The target is a Gp49 family protein from Holdemania.

Target sequence: MKYIHIEIVEAEPTIANHSTEKIKEGEEGMLVTCKSGYKHFVPKKVFDRRYLPIIPNPKLTKSDVSVSQDMVDRFISDVDPTTLRGKTTLVRCRLVNSFEINETSTCVDKGNYDQSIGCSVCMERIGNKIWDYLGFLLATAVHGFERPMMSPEVSEIEE

Starting minibinder: GYEELYAKYMRVKNKAKRLLGKAMALQKAKAPYEDTIQAFKDFFEVFSEARKLRKRVEAEEARMQ

In silico complex, binder last:
């Protein structure tokens, strides 16, 4: 049976203080603190590949867990704009988790076609989608999958 | 050789990524339309070069097979 769990961790730079098959004493990395308080070392190269920094939205000064444009930008792995038949901009965007977002914008008259304008329209839509996806991801990481405490059997017992 | 070509491709590709990030930041900030579109044009100039380099890299990789 497969399950999914997502959480926010805290991490600070540190140096490995012992050796294992995968870690060398003196190796740079991050001391990761899980929600439970459990701590473990992650080598710097591994950490940089597997973790996304939460960079707060400067307009939301009272929260350190929010989506920002910097996070949206960091989530984009690749962007490939293409012109189709002289009047359509197709933008294919790949995210760091290999998810893909594809958008199109079509000019009615080829004489008015401008690839930069088409791309700006596509990227606005792509950016908005990434904001929504990151908002969903952060909400999941903060709240988890809250299940009702009141199963029929448990609720009847507590009553 | 291949190493130099690939390194140049990566430099140009990374510059294109920075210019795109600037354009998206201007767009999100509701910057003036002309400034935002100019930022996308700047991106496309560099992206066009990156696309040419990508094709040369792919051709060289095929010859190495």
């Amino acid at each position: 049976m497969k399950y999914i769990h997502i959480e926010i961790v805290e991490a600070e730079p540190t140096i490995a203080n012992h050796s294992t098959e995968k870690i060398k004493e003196g190796e740079e990395g991050m001391l990761v603190t899980c929600k439970s308080g459990y701590k473990h070392f992650v080598p710097k190269k591994v950490f940089d590949r597997r973790y996304l920094p939460i960079i707060p939205n400067p307009k939301l000064t009272k929260s350190d867990v929010s989506v920002s444009q910097d996070m949206v930008d960091r989530f984009i792995s690749d962007v490939d704009p293409t012109t189709l038949r002289g009047k359509t901009t197709l933008v294919r965007c790949r995210l760091v988790n290999s998810f893909e977002i594809n958008e199109t914008s079509t000019c009615v008259d080829k004489g008015n076609y401008d690839q930069s304008i088409g791309c700006s329209v596509c990227m606005e839509r792509i950016g908005n989608k990434i904001w929504d996806y990151l908002g969903f991801l952060l909400a999941t990481a903060v709240h988890g999958f809250e299940r009702p405490m009141m199963s029929p059997e448990v609720s009847e017992i507590e009553e | 050789g291949y190493e130099e070509l690939y390194a140049k491709y990566m430099r140009v590709k990374n510059k294109a990524k920075r210019l795109l990030g600037k354009a998206m930041a201007l767009q999100k900030a509701k910057a003036p339309y002309e400034d935002t579109i100019q930022a996308f044009k700047d991106f496309f100039e560099v992206f066009s070069e990156a696309r040419k380099l990508r094709k040369r890299v792919e051709a060289e990789e095929a010859r190495m097979q």

Every structure and binding outcome here is a computed prediction, not a measurement.

Round 1 changed the binder's phenylalanine 47 to lysine, and for this variant the predicted affinity held steady. Phe47, on helix 2, had rested against the target's Pro81, whereas the lysine formed a salt bridge with Asp78 and a hydrogen bond to the Val79 backbone on the same target strand. The polar contacts seemed to be an even trade for the lost packing, and the starting sequence remained the working design.

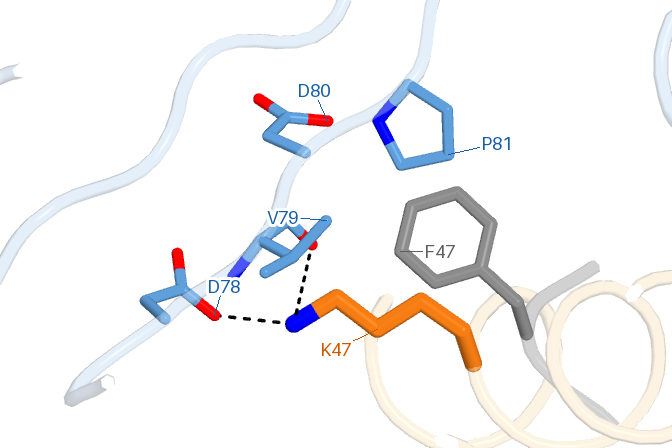
Phenylalanine 47 to lysine near Asp78, Val79 and Pro81, with the old side chain gray, the new one orange and target residues blue. These views use one predicted model apiece and draw its polar contacts as dashes; the text goes by what most predictions agree on, which may be fewer bonds.

In round 2, introducing phenylalanine 47 to arginine decreased the binder's predicted affinity. The variant could not be placed reliably on the target, so no contacts explain why arginine fared worse than the similarly charged lysine.

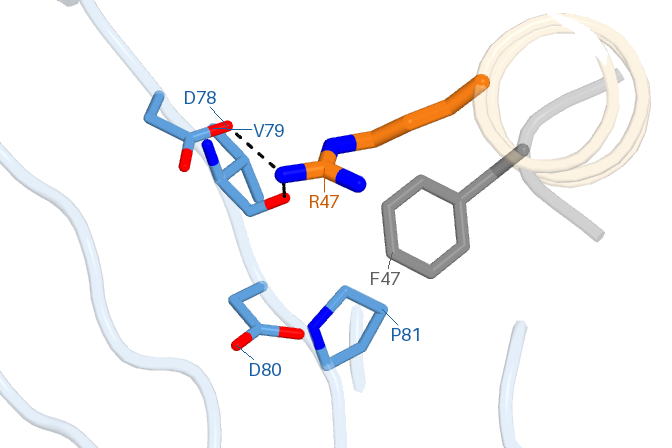
Phenylalanine 47 to arginine, beside target residues Asp78 through Pro81.

Round 3 combined lysine 17 to serine, methionine 24 to threonine and arginine 51 to histidine. The bottom line was poorer predicted binding. On helix 1, Lys17 had lacked a steady partner, but Met24 had nestled against the target's Ile76 and Met123. On helix 2, Arg51 had paired with the target's Asp80. A short, polar threonine may have left a hydrophobic patch uncovered, though the modelled complex was uncertain and no single mutation could be blamed.

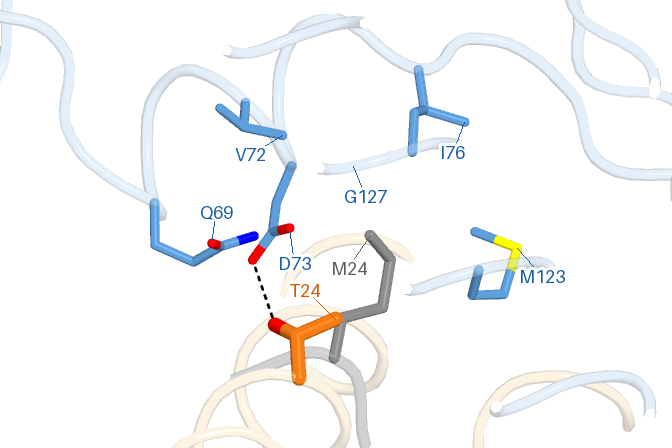
Methionine 24 to threonine, with the target's Asp73, Ile76 and Met123.

Round 4 changed glutamine 27 to threonine. Relative to the working design, this made the predicted interaction far weaker. From helix 1, Gln27 had hydrogen bonded to the backbone of the target's Ser120 and Glu124 while lying against the latter. No dependable structure emerged, but threonine was plausibly too short to reach those partners.

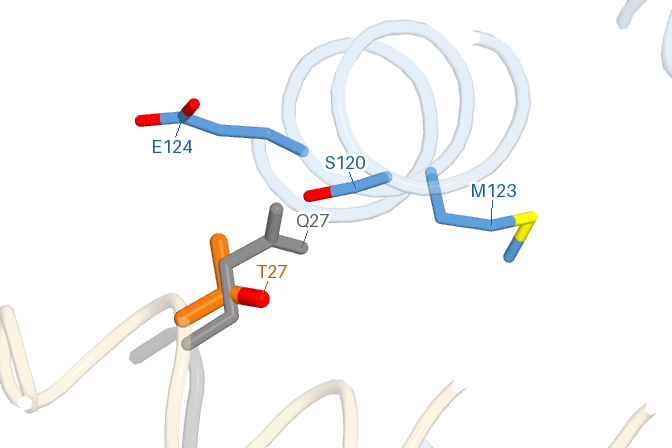
Glutamine 27 to threonine, facing the target's Ser120, Met123 and Glu124.

Following arginine 51 to threonine in round 5, the complex showed essentially unchanged predicted binding. Arginine's salt bridge to the target's Asp80 and hydrogen bond to the Pro81 backbone both disappeared, and threonine found no lasting replacement. Those bonds apparently added little, as often happens where water competes for polar groups. The working design kept Arg51.

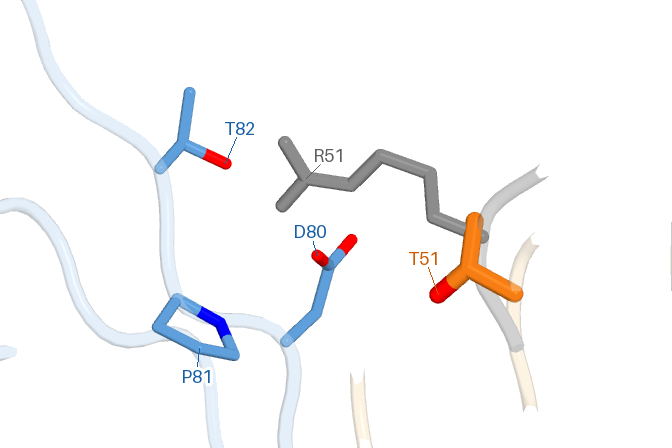
Arginine 51 to threonine, near the target's Asp80, Pro81 and Thr82.

Round 6 changed phenylalanine 44 to isoleucine, and the consequence was strengthened predicted binding. This helix 2 position kept its contacts with the target's Gln115, Ser116 and Cys119 but let go of Pro81. Nearby, the binder's Phe43 gained the target's Val79 and Cys119, and Phe47 gained Asp80, although the binder's Lys41 left Ser116. A smaller hydrophobic side chain may have let its neighbors settle closer. Ile44 joined the working design.

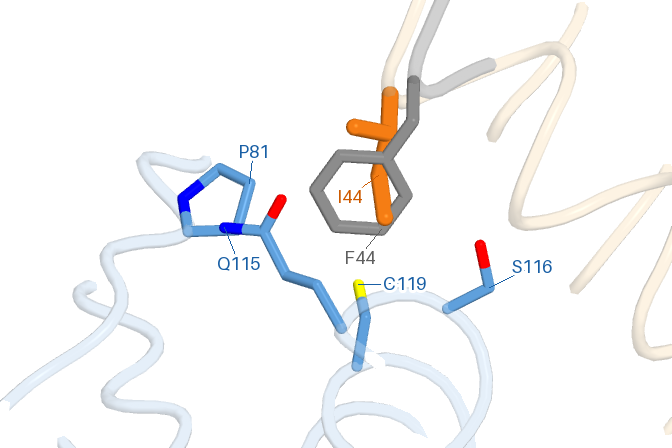
Phenylalanine 44 to isoleucine, among the target's Pro81, Gln115, Ser116 and Cys119.

Round 7 brought lysine 17 to leucine, glycine 21 to arginine and phenylalanine 40 to glutamine. For this variant, predicted affinity declined. Leu17 traded a backbone hydrogen bond for packing against the target's Asp73 and Ile76, and Arg21 formed a salt bridge with that aspartate. On helix 2, Phe40 had covered the target's Cys119, Ser120 and Met123, while glutamine instead hydrogen bonded to Ser120 and the Ser116 backbone. The binder also shifted. Lost hydrophobic packing may have outweighed the new bonds, though the mutations' effects could not be separated.

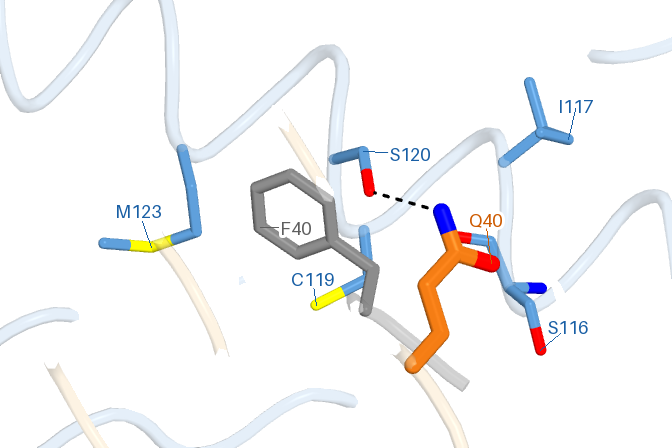
Phenylalanine 40 to glutamine, with the target's Ser116, Cys119, Ser120 and Met123.

Introducing glutamine 27 to tyrosine in round 8 sharply decreased predicted affinity. The binder's placement was too uncertain to interpret, but a rigid ring probably could not reproduce glutamine's hydrogen bonds to the target backbone. A larger side chain had now fared as badly as a smaller one.

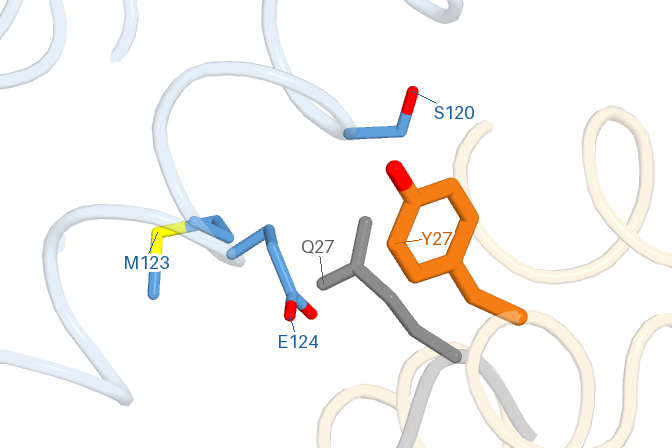
Glutamine 27 to tyrosine, beside the target's Ser120, Met123 and Glu124.

Round 9 combined glutamine 27 to asparagine, isoleucine 37 to valine and phenylalanine 47 to tryptophan. The upshot was poorer predicted binding. Asn27, one carbon shorter than glutamine, still reached the target's Ser120 backbone but lost Glu124. Val37 stayed against the target's Ile117, and Trp47 hydrogen bonded to its Asp78 and Val79. Meanwhile, the binder's Leu20 lost the target's Val79 and Met123, and took over its Ile76 from Met24. A looser helix 1 could explain the decline, but the cause was not isolated.

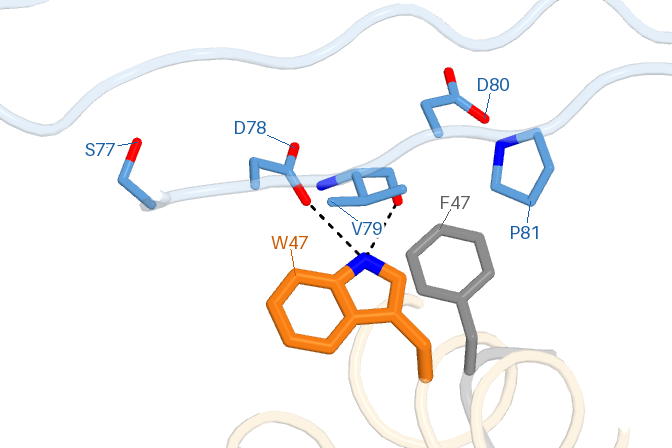
Phenylalanine 47 to tryptophan, along target residues Ser77 through Pro81.

Round 10 changed glycine 21 to valine, which made the predicted interaction far stronger than the working design's. Glycine, with no side chain, had only grazed the target's Asp73, and valine sat against it. The binder's Lys17 also gained a hydrogen bond to that aspartate's backbone and contact with the target's Ile76, though Gln27 lost its bond to the target's Glu124. Valine likely filled a gap, and replacing flexible glycine may have steadied helix 1. Val21 was carried forward.

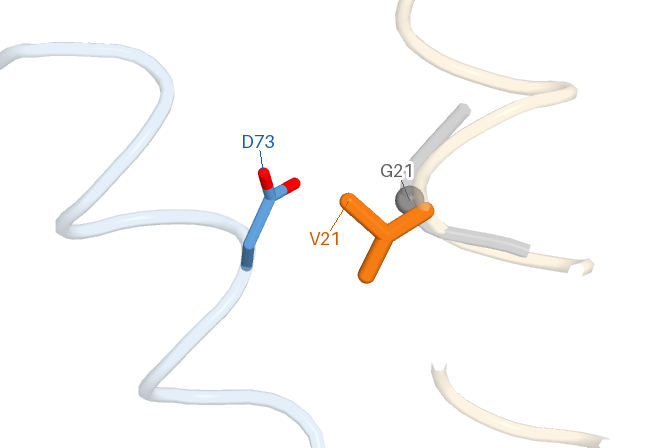
Glycine 21 to valine, opposite the target's Asp73.

Following phenylalanine 40 to isoleucine in round 11, the complex showed severely impaired predicted binding. Isoleucine still touched the target's Ser116, Cys119 and Ser120 but, like glutamine earlier, missed Met123. The same swap had helped at position 44, which suggests that position 40 needed a ring's reach as well as a hydrophobic surface.

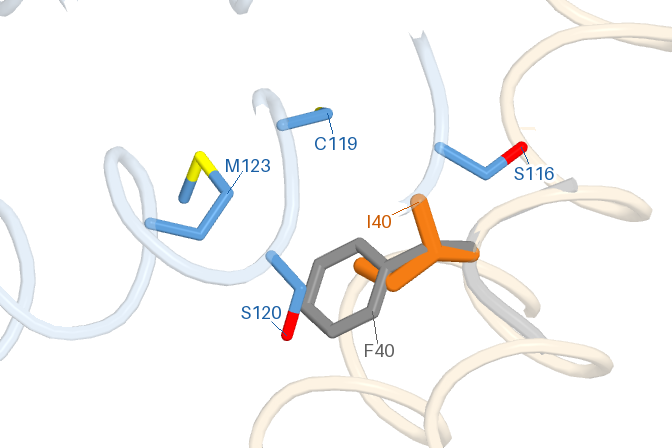
Phenylalanine 40 to isoleucine, near the target's Ser116, Cys119, Ser120 and Met123.

Round 12 combined lysine 17 to histidine, phenylalanine 47 to asparagine and arginine 51 to isoleucine. The consequence was strengthened predicted binding. His17 kept the hydrogen bond to the target's Asp73 backbone but released Ile76. Asn47 exchanged ring packing for a hydrogen bond to the target's Val79 backbone, and Ile51 leaned on the target's Asp80 without a salt bridge. Elsewhere, the binder's Lys13 gained a hydrogen bond to the target's Ser77 and a salt bridge with its Asp78. The set may have suited this largely polar strand better. No mutation could take sole credit, and all three entered the working design.

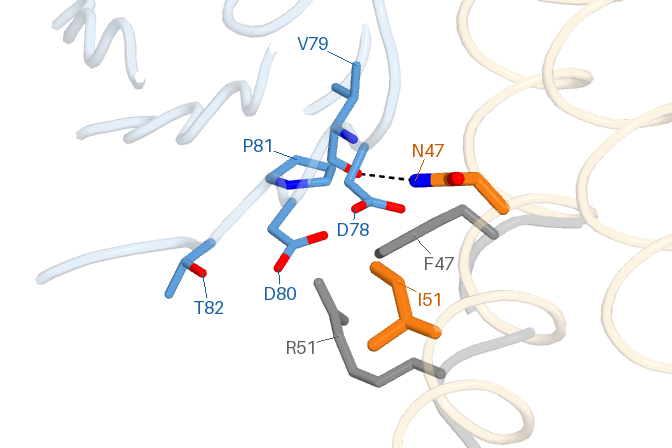
Phenylalanine 47 to asparagine and arginine 51 to isoleucine, along target residues Asp78 through Thr82.

For round 13's variant, isoleucine 37 to tryptophan, predicted affinity stayed level. Both side chains lay against the target's Ile117, so the extra bulk on helix 2 apparently found nothing more to grip. Ile37 stayed.

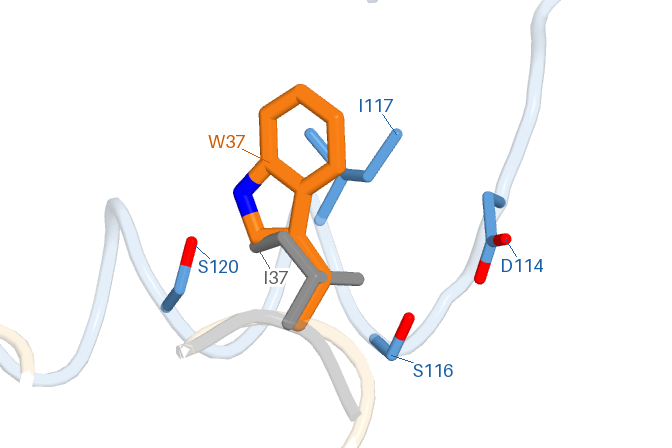
Isoleucine 37 to tryptophan, near the target's Asp114, Ser116 and Ile117.

Introducing isoleucine 37 to tyrosine in round 14 left predicted affinity about the same. Tyrosine kept the target's Ile117, touched Ser116 and hydrogen bonded to Asp114, while the binder's Lys13 lost its bond to the target's Ser77 backbone. The new contacts may have been too exposed to matter much, and the mutation was not kept.

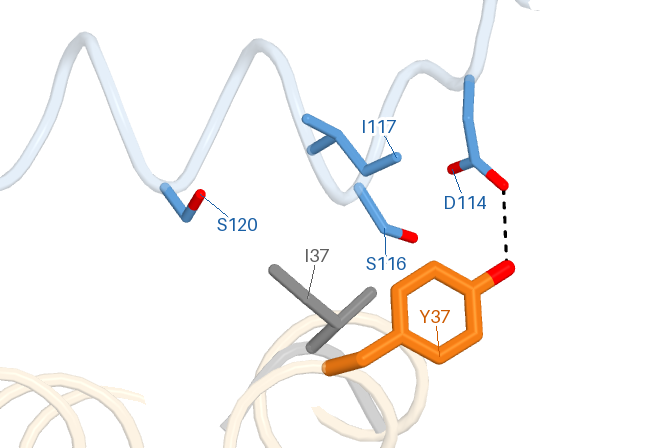
Isoleucine 37 to tyrosine, with the target's Asp114, Ser116 and Ile117.

Round 15 brought histidine 17 to valine, methionine 24 to glutamate and isoleucine 51 to lysine. The bottom line was much poorer predicted binding. Val17 lost the hydrogen bond to the target's Asp73, while Lys51 gained a salt bridge with its Asp80. Glu24 gave up methionine's packing against the target's Ile76 and Met123 and put a negative charge near Asp73. Repulsion in place of hydrophobic contact is a likely contributor, although Glu24 was never tried alone.

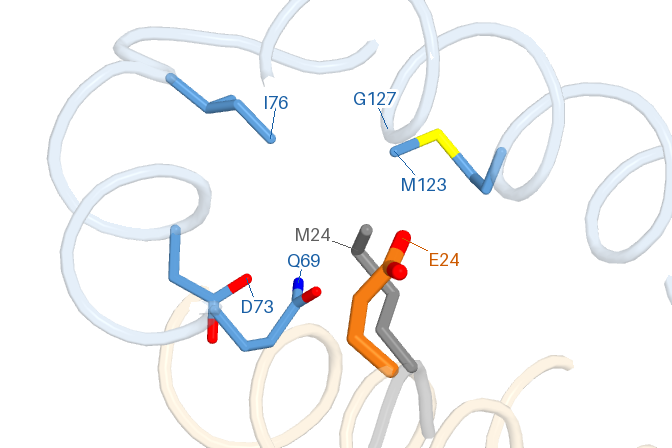
Methionine 24 to glutamate, among the target's Asp73, Ile76 and Met123.

Round 16 changed phenylalanine 40 to tyrosine. Relative to the working design, the predicted interaction was neither stronger nor weaker. Tyrosine covered the same target residues, Cys119, Ser120 and Met123, supporting the idea that the ring was what mattered. Phe40 remained.

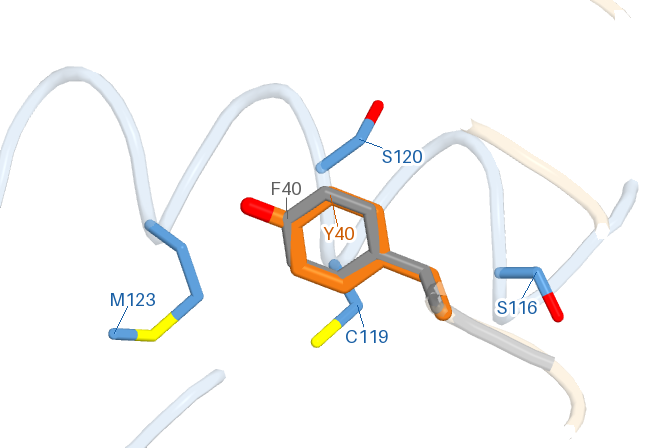
Phenylalanine 40 to tyrosine, facing the target's Cys119, Ser120 and Met123.

Following leucine 20 to isoleucine, isoleucine 37 to threonine and arginine 54 to asparagine in round 17, the complex showed impaired predicted binding. Ile20 held the target's Met123 but lost Ile76, and Thr37 left the target's Ile117 and merely brushed Ser116. On helix 2, Asn54 lacked arginine's salt bridges to the target's Asp78 and Asp80. Any of these losses could have contributed, and the mutations were dropped.

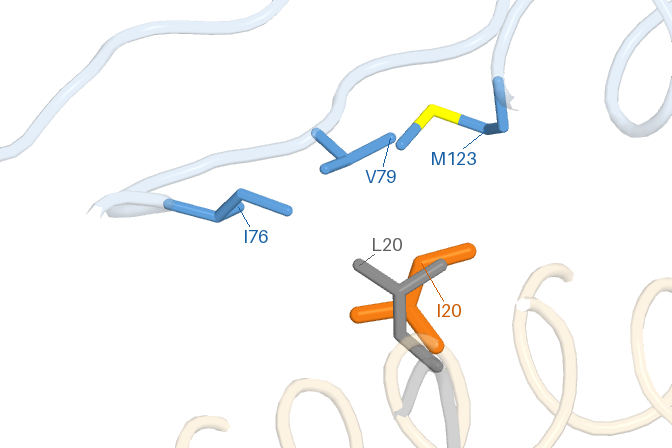
Leucine 20 to isoleucine, beside the target's Ile76, Val79 and Met123.

The best design overall came from round 12 and was predicted to bind far better than the start. It carried His17, Val21, Ile44, Asn47 and Ile51.

Final sequence: GYEELYAKYMRVKNKAHRLLVKAMALQKAKAPYEDTIQAFKDFIEVNSEAIKLRKRVEAEEARMQ

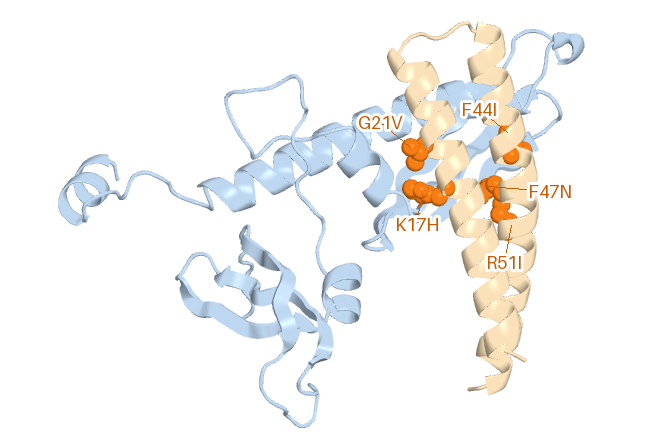
The whole final complex, with the target pale blue, the binder pale orange and side chains that differ from the start as orange spheres.

Against this target, the predictions favor a hydrophobic center, with the binder's Leu20 and Met24 over the target's Ile76 and Met123, and a phenylalanine or tyrosine at position 40 reaching that same methionine. Size preferences are local: valine beats glycine by a wide margin at binder position 21, while isoleucine beats phenylalanine at 44. Position 27 favors glutamine, whose amide reaches the target backbone at Ser120.

Around that center, the best model has the binder's His17 and Asn47 hydrogen bonding to target backbone, and its Lys13 and Arg54 meeting the acidic target strand that carries Asp78 and Asp80. Binder positions 37, 47 and 51 are more forgiving, and extra bulk at 37 brings no expected gain. The predictions argue against isoleucine at 40, threonine or tyrosine at 27 and arginine at 47, and more tentatively against a polar or acidic residue at 24, close to the target's Asp73.